The starting design was an antibody Fv modeled against a MarR family DNA-binding transcriptional regulator from Paludibacter.

Target: MIQEKDLYRIKGLLSNNLCSNLKSPFNKTASLRKIRISSEQFQVLGFLRKGKPMSQKRLCELTRRDKPSVTRLLDKLEAKSLVKREADVTDKRIKNISITELGIREFEKVSHITDDLIKSAMEDIDSNQLLIFNSVLNNILNNLAVKAN

Starting Fv: VH: DVQLQESGPSLVKPSQTLSLTCSVTGDSEYGDHYSWIRKFPGNRLEYMGYVLYSGSTFYNPSLKSRISITRDTSKNQYYLDLNSVTTEDTATYYCANFLLNYWGQGTLVTVSA VL: DIVLTQSPATLSVTPGNSVSLSCRASQSVDEDLHWYQQKSHESPRLLIKYATYRMSGIPSRFSGSGSGTDFTLSINSVETEDFGMYFCQQSYSEPLTFGGGTKLEIK

The predicted pose of the binder on its target:
């Protein structure tokens, strides 16, 4: 059985690929559970879920999306009361984004669907192979970040 | 690997303020959100409220103006203040994360003259 | 407040037998119903979240079912380590509320 911290890393990496490769089973379950957010909105909530406010610039870096795209995602999330934007106390030109209680609960509802899918996908896979897979996936993601296209 | 530890007095006199601290280790460097729950004699659990990392709070209406939940993110500590206690506030007090999937060990607080 | 009514209050069982614990909500909570175990002198332990999703590390003999107002925690082939208190909890609306608990004890 893989350690909790390694499972967390696999969840993070697969969240980027999960929506691409598990779209049909995810969409079916999401429709039945009346999920209110898109996969892109889920990614943003994931970066904000632990509570520390982030600038929009930081979210652009983490999501690898441009400012107009992130602005549209944040507008939709704020309209659903899942995030808040507030001026930074030290520099009012900076907007800090924080997750709300509704945002945390919505993220959790989507997250446990992905947990079940990942758990099923990894059934009977040796833990050493999962560790190697995690390392390979991280290397791939790092290479993509350096290439920028 | 997250550990939560409640601390504070085990005996409080009626009309005083009950003050407890939840000390957290092993959570994300980006912080988290935390809740307080109490268990009365007779095994009844009551959700008291939460504080988000942002400072946003929720308090159970049953506790209204008596309760305050605050935090010091630099110390990674979360505080419960309950004013004007009575013997009916005798309970085991727990801190937990916002989603209630990991809890501290709890601390028994007795309110007695 | 959403009231959660658990039944029975006490359930005596011989190890090896199976049991079902009931939680009924005063209004629909959709699937936002969670189950906790609390043994003597321990903090609560989350067993099942969102009615049916067993937490990592929880034995497969535990399972949850239900939605809306009626929920069940089932324990197949109870083991001696399973004795203790069981609580349901809803996260559908604030304030979060717990059921009164079911004590599972050895026959």
């Amino acid at each position: 059985m893989i350690q909790e911290k390694d499972l967390y890393r696999i969840k993070g990496l697969l969240s980027n690929n999960l929506c691409s490769n598990l779209k049909s089973p995810f969409n079916k379950t999401a429709s039945l559970r009346k999920i209110r957010i898109s996969s892109e909105q889920f990614q943003v909530l994931g970066f904000l879920r632990k509570g520390k406010p982030m600038s929009q610039k930081r979210l652009c870096e983490l999501t690898r999306r441009d400012k107009p795209s992130v602005t549209r995602l944040l507008d939709k999330l704020e309209a659903k009361s899942l995030v808040k934007r507030e001026a930074d106390v030290t520099d009012k030109r900076i907007k800090n984004i924080s997750i709300t209680e509704l945002g945390i609960r919505e993220f959790e509802k989507v997250s446990h669907i992905t947990d079940d899918l990942i758990k099923s996908a990894m059934e009977d896979i040796d833990s050493n192979q999962l560790l190697i897979f995690n390392s390979v996936l991280n290397n791939i993601l790092n290479n993509l970040a350096v290439k920028a296209n | 690997d997250v550990q939560l530890q409640e601390s504070g007095p085990s005996l409080v006199k009626p009309s005083q303020t009950l003050s407890l601290t939840c000390s957290v280790t092993g959570d994300s460097e980006y912080g988290d959100h935390y809740s307080w729950i109490r268990k009365f004699p007779g095994n009844r659990l009551e959700y008291m409220g939460y504080v988000l990392y942002s400072g946003s709070t929720f308090y159970n209406p049953s506790l209204k103006s008596r309760i305050s939940i605050t935090r010091d993110t630099s110390k990674n500590q979360y505080y419960l203040d309950l004013n004007s206690v009575t013997t009916e506030d005798t309970a085991t007090y727990y801190c937990a994360n916002f989603l209630l999937n990991y809890w501290g060990q709890g601390t028994l607080v007795t309110v007695s003259a | 407040d959403i009231v959660l009514t658990q039944s029975p209050a006490t359930l005596s069982v011989t190890p090896g037998n199976s049991v079902s614990l009931s939680c009924r909500a005063s209004q629909s909570v959709d699937e936002d119903l969670h189950w906790y175990q609390q043994k003597s002198h321990e903090s609560p332990r989350l067993l099942i979240k969102y009615a049916t999703y067993r937490m990592s590390g929880i034995p497969s003999r535990f399972s949850g079912s239900g939605s809306g107002t009626d929920f069940t925690l089932s324990i197949n082939s109870v083991e001696t380590e399973d004795f203790g208190m069981y609580f349901c909890q809803q996260s559908y609306s604030e304030p979060l509320t717990f059921g009164g608990g079911t004590k599972l004890e050895i026959k």

Numbering is sequential along each chain; residues marked VH or VL are the binder's, and unmarked ones are the target's. VH covered the loop around Lys50 and Gly51 and the helix bearing Glu101 and Ile104, while VL followed that helix from Glu108 to Asp116. All structures and binding outcomes here were computed, not measured. Each trial was compared with the reference, the best design up to that point.

Trial 1 was VH Tyr53→Arg/VH Tyr102→Arg/VL Tyr50→Phe. VH Tyr53 lay against Gly51 and Lys52, VH Tyr102 had no steady contact, and VL Tyr50 covered Glu108, Lys109 and His112. Predicted affinity fell sharply. No reliable pose emerged, and the blame could not be divided.

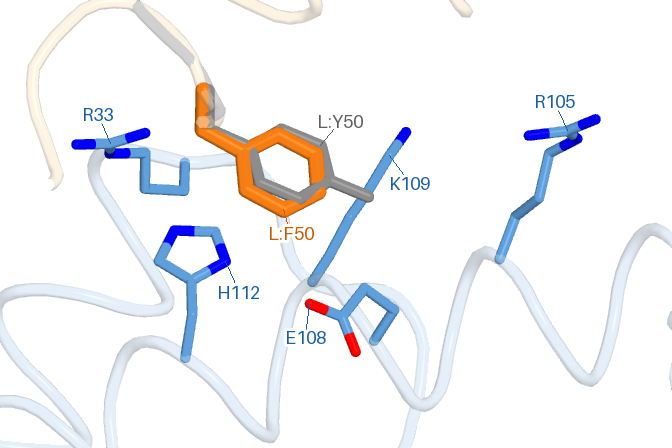
VL Tyr50→Phe overlaid on the earlier pose near Glu108, Lys109 and His112, with the old side chain gray, the new orange and the target blue. The close-ups each come from a single predicted structure, whose polar contacts are dashed; a bond that most other predictions lack is treated as absent in the text.

Trial 2 made VH His33→Asn/VH Tyr53→Arg/VH Phe98→Leu. In CDR-H1, VH His33 hydrogen-bonded to the Arg49 backbone and touched Gly51 and Ile104; in CDR-H3, VH Phe98 met Glu101, Ile104 and Arg105. The model suggested this variant may well bind less avidly. VH Arg53 bonded to the Gly51 backbone, but VH Leu98 kept only Ile104, and VH Asn33 merely grazed that residue. Losing the histidine's bond was one plausible cost.

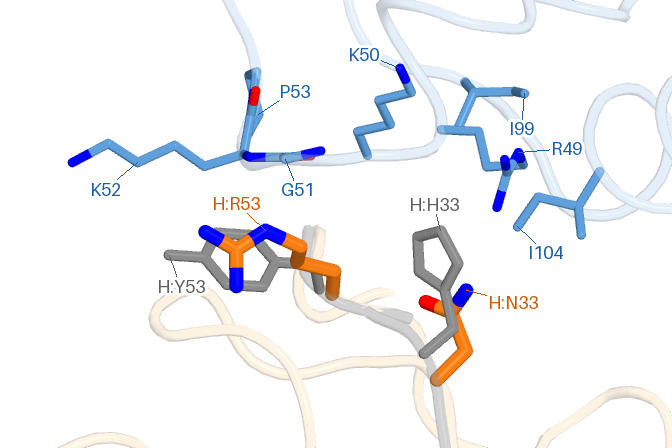
VH Tyr53→Arg and VH His33→Asn near Arg49, Gly51, Lys52 and Ile104.

Trial 3 combined VH Ser28→Gly/VH Glu29→Pro/VL Asp32→Tyr. The two CDR-H1 residues had little target contact, while VL Asp32 salt-bridged Lys109. Predicted binding went up, making this the reference. VL Tyr32 both hydrogen-bonded to and packed against Lys109, and VH Tyr30 gained a backbone bond to Gly51. Either a reshaped loop or a ring against the lysine's aliphatic stem could have helped.

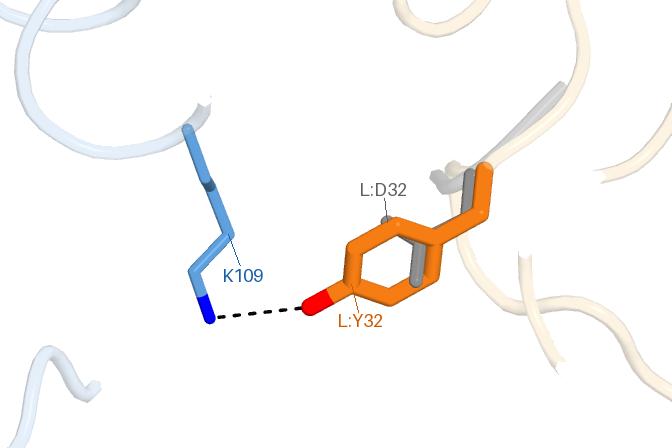
VL Asp32→Tyr beside Lys109.

Trial 4 tested VH His33→Asp/VH Phe98→Arg/VL Glu94→Val, replacing two residues on Ile104 and an acid close to the like-charged Glu101. This hurt modeled binding badly and left no convincing pose. Placing charges beside hydrophobic Ile104 probably outweighed any relief from repulsion.

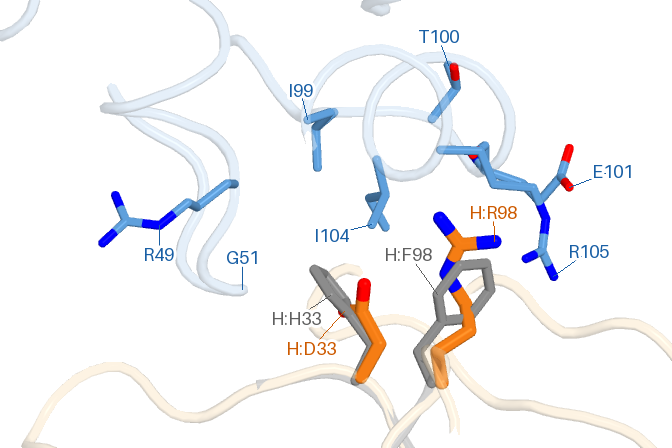
VH Phe98→Arg and VH His33→Asp overlaid on the earlier pose near Arg49, Glu101 and Ile104.

Trial 5 was VH Tyr50→Phe/VH Tyr53→Phe/VL Glu94→Phe. VH Tyr50 rested on Glu101, near VL Glu94, and VH Tyr53 spanned Gly51 to Pro53. Predicted affinity was lowered. Both VH rings kept their partners and VL Phe94 reached Arg105, but VH Leu99 lost Ile104 and VL Tyr53 lost His112, hinting at a less snug fit along the helix.

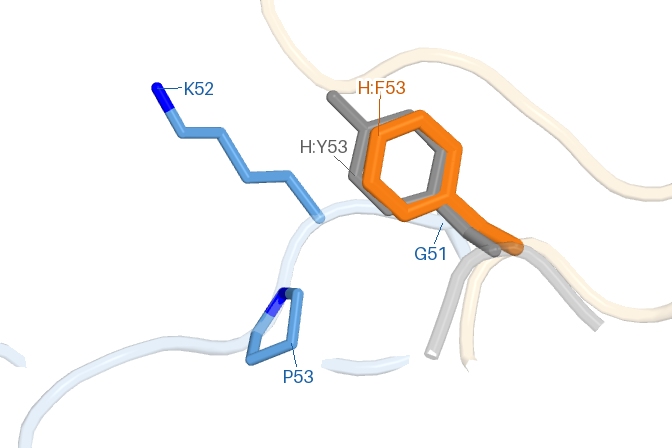
VH Tyr53→Phe beside Gly51, Lys52 and Pro53.

Trial 6 made only VH His33→Ser, at the residue linking the Arg49 backbone to Ile104. The binder was expected to bind far less avidly, and no dependable pose was found. Serine was presumably too short to do both jobs.

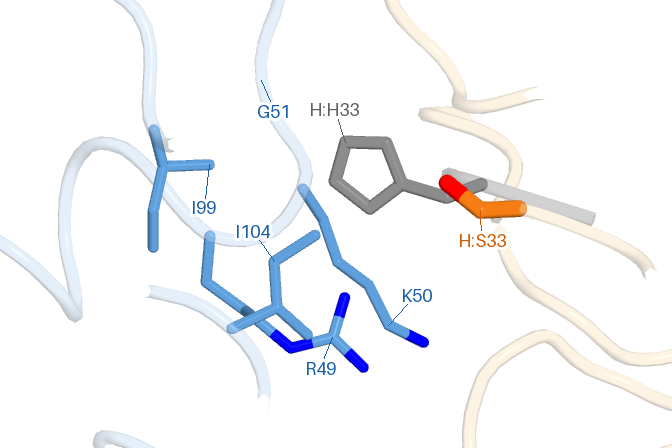
VH His33→Ser near Arg49, Gly51 and Ile104.

Trial 7, VH Tyr30→Phe, altered a residue that touched Lys50 and Lys52 and made backbone bonds with Gly51 and Lys52. Predicted binding stayed about the same, and the edit was not kept. Phenylalanine retained those bonds and the Lys52 packing, so the hydroxyl seemed dispensable in this pose.

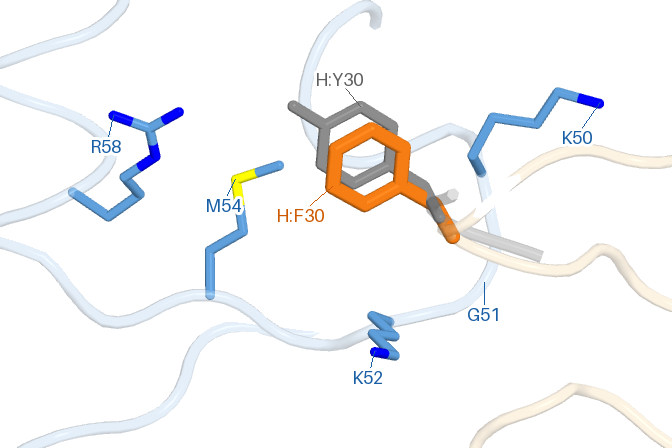
VH Tyr30→Phe near Lys50, Gly51 and Lys52.

Trial 8 tested VH Asp27→Asn/VH Asp32→Arg/VH Phe98→Gly. VH Asp27 brushed Lys50, VH Asp32 salt-bridged it, and VH Phe98 sat on the helix. Modeled binding suffered greatly, with no trustworthy pose. Likely liabilities were a positive charge facing Lys50 and a gap over Ile104.

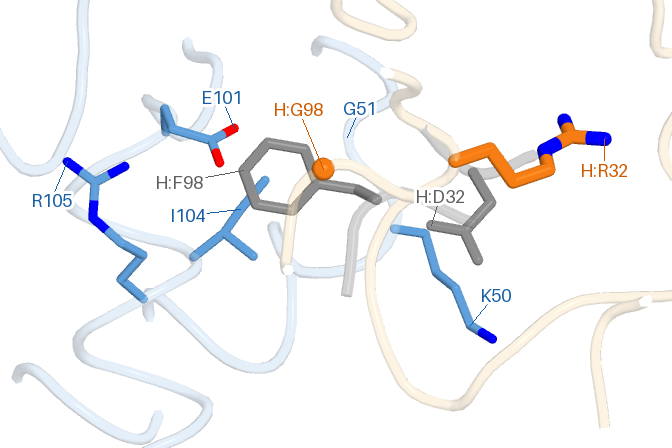
VH Phe98→Gly and VH Asp32→Arg near Lys50, Glu101, Ile104 and Arg105.

Trial 9 was VL Tyr50→Glu. This CDR-L2 tyrosine hydrogen-bonded to Glu108 in the reference, besides covering it, Lys109 and His112. Predicted affinity dropped steeply, and the complex could not be placed reliably. The edit removed a broad ring and probably set acid against acid.

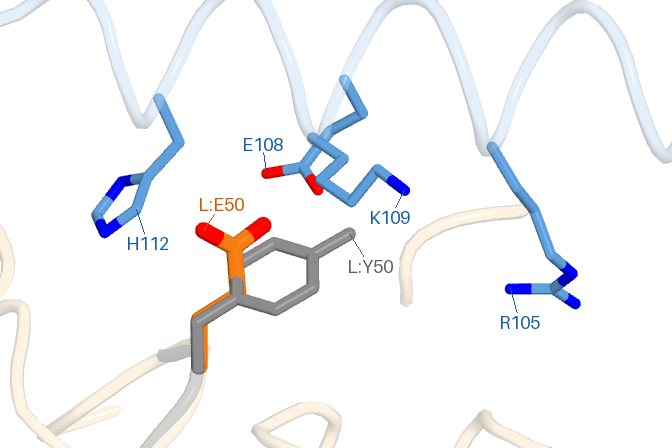
VL Tyr50→Glu overlaid on the earlier pose near Glu108, Lys109 and His112.

Trial 10 combined VH Asp32→Met/VH Tyr50→Trp/VL Lys49→Leu. The old residues respectively salt-bridged Lys50, touched Glu101 and, from the framework, salt-bridged Glu108. The prediction was for much weaker binding, without a settled pose. Lost charge pairing or crowding by tryptophan could have contributed.

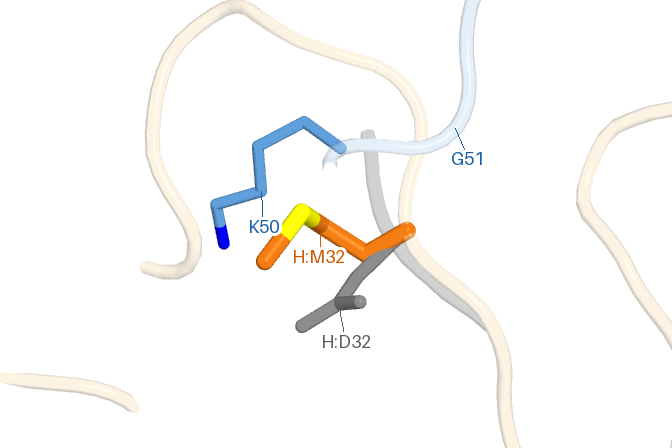
VH Asp32→Met overlaid on the earlier pose near Lys50 and Gly51.

Trial 11 made VH Phe98→Gln/VH Tyr102→Glu/VL Tyr50→Asn, replacing two rings on the helix and one without steady contact. Computed binding went far down, and no credible pose remained. The smaller amides probably covered the helix poorly.

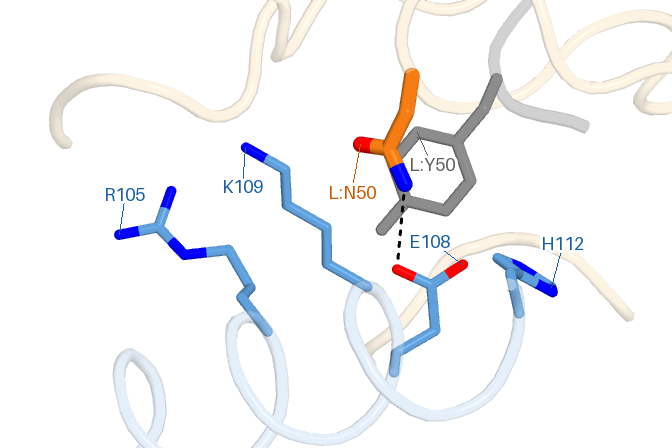
VL Tyr50→Asn near Glu108, Lys109 and His112.

Trial 12 tested VH Tyr30→Gln/VH Ser56→Ile/VH Phe98→Tyr. VH Tyr30 lay along the target loop, VH Ser56 hydrogen-bonded to Lys84, and VH Phe98 contacted Ile104 and its neighbors. This greatly hurt predicted binding and gave no reliable pose. Isoleucine could not have kept the serine's bond, though the cause remained unresolved.

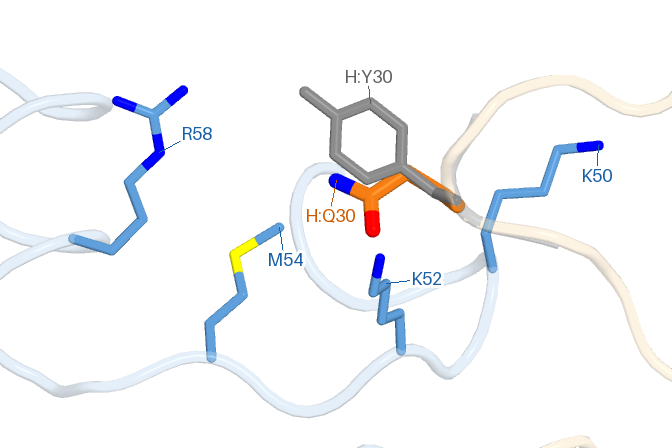
VH Tyr30→Gln near Lys50 and Lys52.

Trial 13 was VH Asp32→Gly/VH Ser54→Thr/VH Phe98→Leu. VH Asp32 paired with Lys50, VH Ser54 grazed Ser98, and VH Phe98 touched Glu101, Ile104 and Arg105. Predicted affinity was raised, and this became the reference. VH Leu98 kept Glu101 and Ile104, while VH Thr54 made only glancing contacts. CDR-H1 rearranged: VH Asp27 took over Lys50, VH Pro29 made a backbone bond to Arg49, and VH Tyr30 traded its backbone bonds for packing on Arg49. Glycine may have allowed that shift, although no edit was isolated.

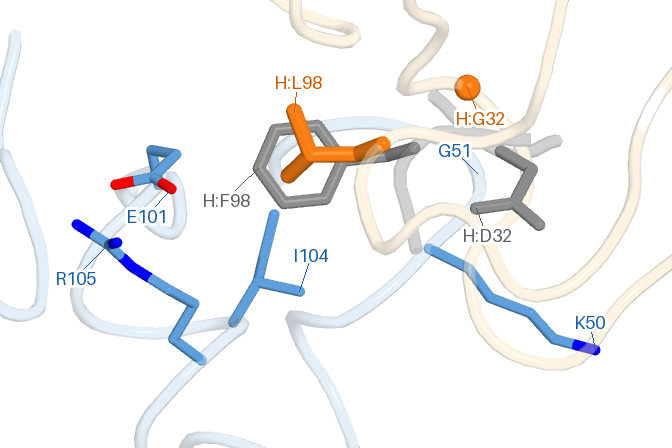
VH Phe98→Leu and VH Asp32→Gly near Lys50, Glu101 and Ile104.

Trial 14 made VH Tyr53→Phe alone. By now this CDR-H2 tyrosine hydrogen-bonded to the Leu48 and Ile99 backbones and packed against Lys50 through Pro53, Ser98 and Ile99. The model indicated less avid binding. Phenylalanine kept only Gly51 through Pro53, suggesting that the hydroxyl had anchored the ring.

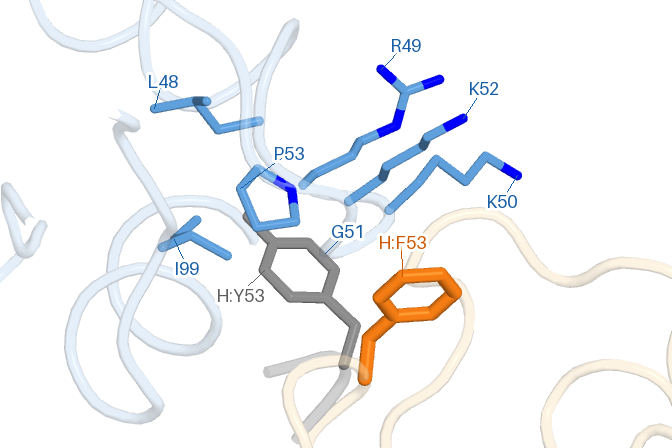
VH Tyr53→Phe near Leu48, Gly51, Pro53 and Ile99.

Trial 15 combined VH Leu99→Asn/VL Tyr50→Asp/VL Tyr53→Ser. VH Leu99 touched Ile104, Arg105 and Glu108; VL Tyr50 bonded to Glu108 and the Arg105 backbone; VL Tyr53 covered His112 and Asp116. Predicted binding plunged, with no dependable pose. Small polar residues likely stripped away too much helix packing.

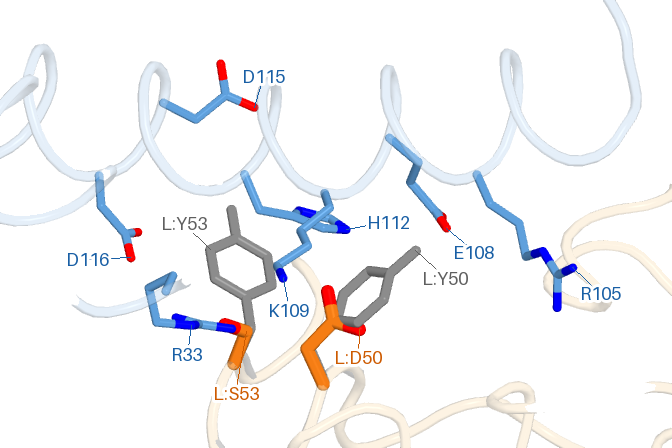
VL Tyr50→Asp and VL Tyr53→Ser overlaid on the earlier pose near Glu108, His112 and Asp116.

Trial 16 tested VL Glu31→Asp, at a CDR-L1 acid that salt-bridged Arg33 and Lys109 and packed on the latter. This helped predicted binding and was kept. Aspartate retained both bridges, while VL Asp30 paired with Lys34, VL Thr52 bonded to Arg33 and VL Tyr53 reached Ile113. The shorter side chain may have let VL settle closer.

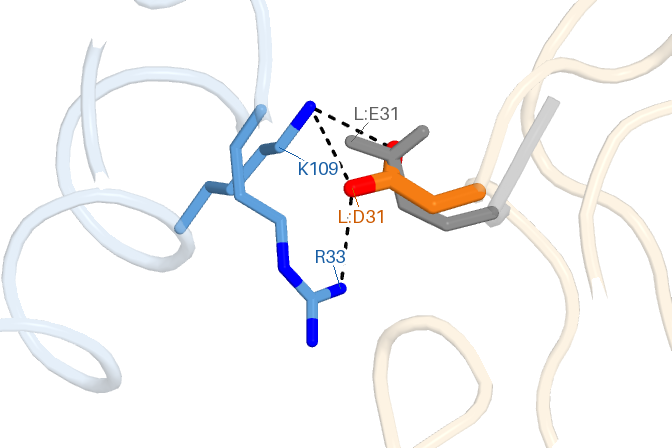
VL Glu31→Asp with Arg33 and Lys109.

The best design overall carried VH Ser28→Gly/Glu29→Pro/Asp32→Gly/Ser54→Thr/Phe98→Leu and VL Glu31→Asp/Asp32→Tyr. It had a confidently modeled interface and was predicted to bind far better than the start.

Final Fv: VH: DVQLQESGPSLVKPSQTLSLTCSVTGDGPYGGHYSWIRKFPGNRLEYMGYVLYTGSTFYNPSLKSRISITRDTSKNQYYLDLNSVTTEDTATYYCANLLLNYWGQGTLVTVSA VL: DIVLTQSPATLSVTPGNSVSLSCRASQSVDDYLHWYQQKSHESPRLLIKYATYRMSGIPSRFSGSGSGTDFTLSINSVETEDFGMYFCQQSYSEPLTFGGGTKLEIK

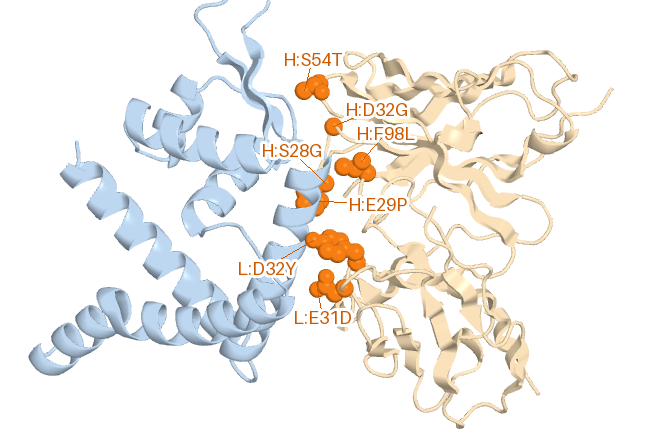
The final complex, with the target pale blue, the binder pale orange and the changed side chains as orange spheres.

For this target, the predictions favored histidine at VH 33 and tyrosine at VH 53, which bonded to the backbone at Arg49 and Leu48, and tyrosine at VL 50 over Glu108. Single edits supported all three. Evidence from contacts and combined edits also favored hydrophobic side chains at VH 98 and 99 over Ile104, aromatics at VL 32 and 53, and glycine and proline in CDR-H1. Charges fitted best as matched pairs: VH Asp27 with Lys50, VL Asp30 with Lys34, VL Asp31 with Arg33 and Lys109, and VL Lys49 with Glu108. The predictions argued against shrinking VH His33, removing the VH Tyr53 hydroxyl or putting an acid at VL 50 and, less directly, against polar or charged replacements over Ile104.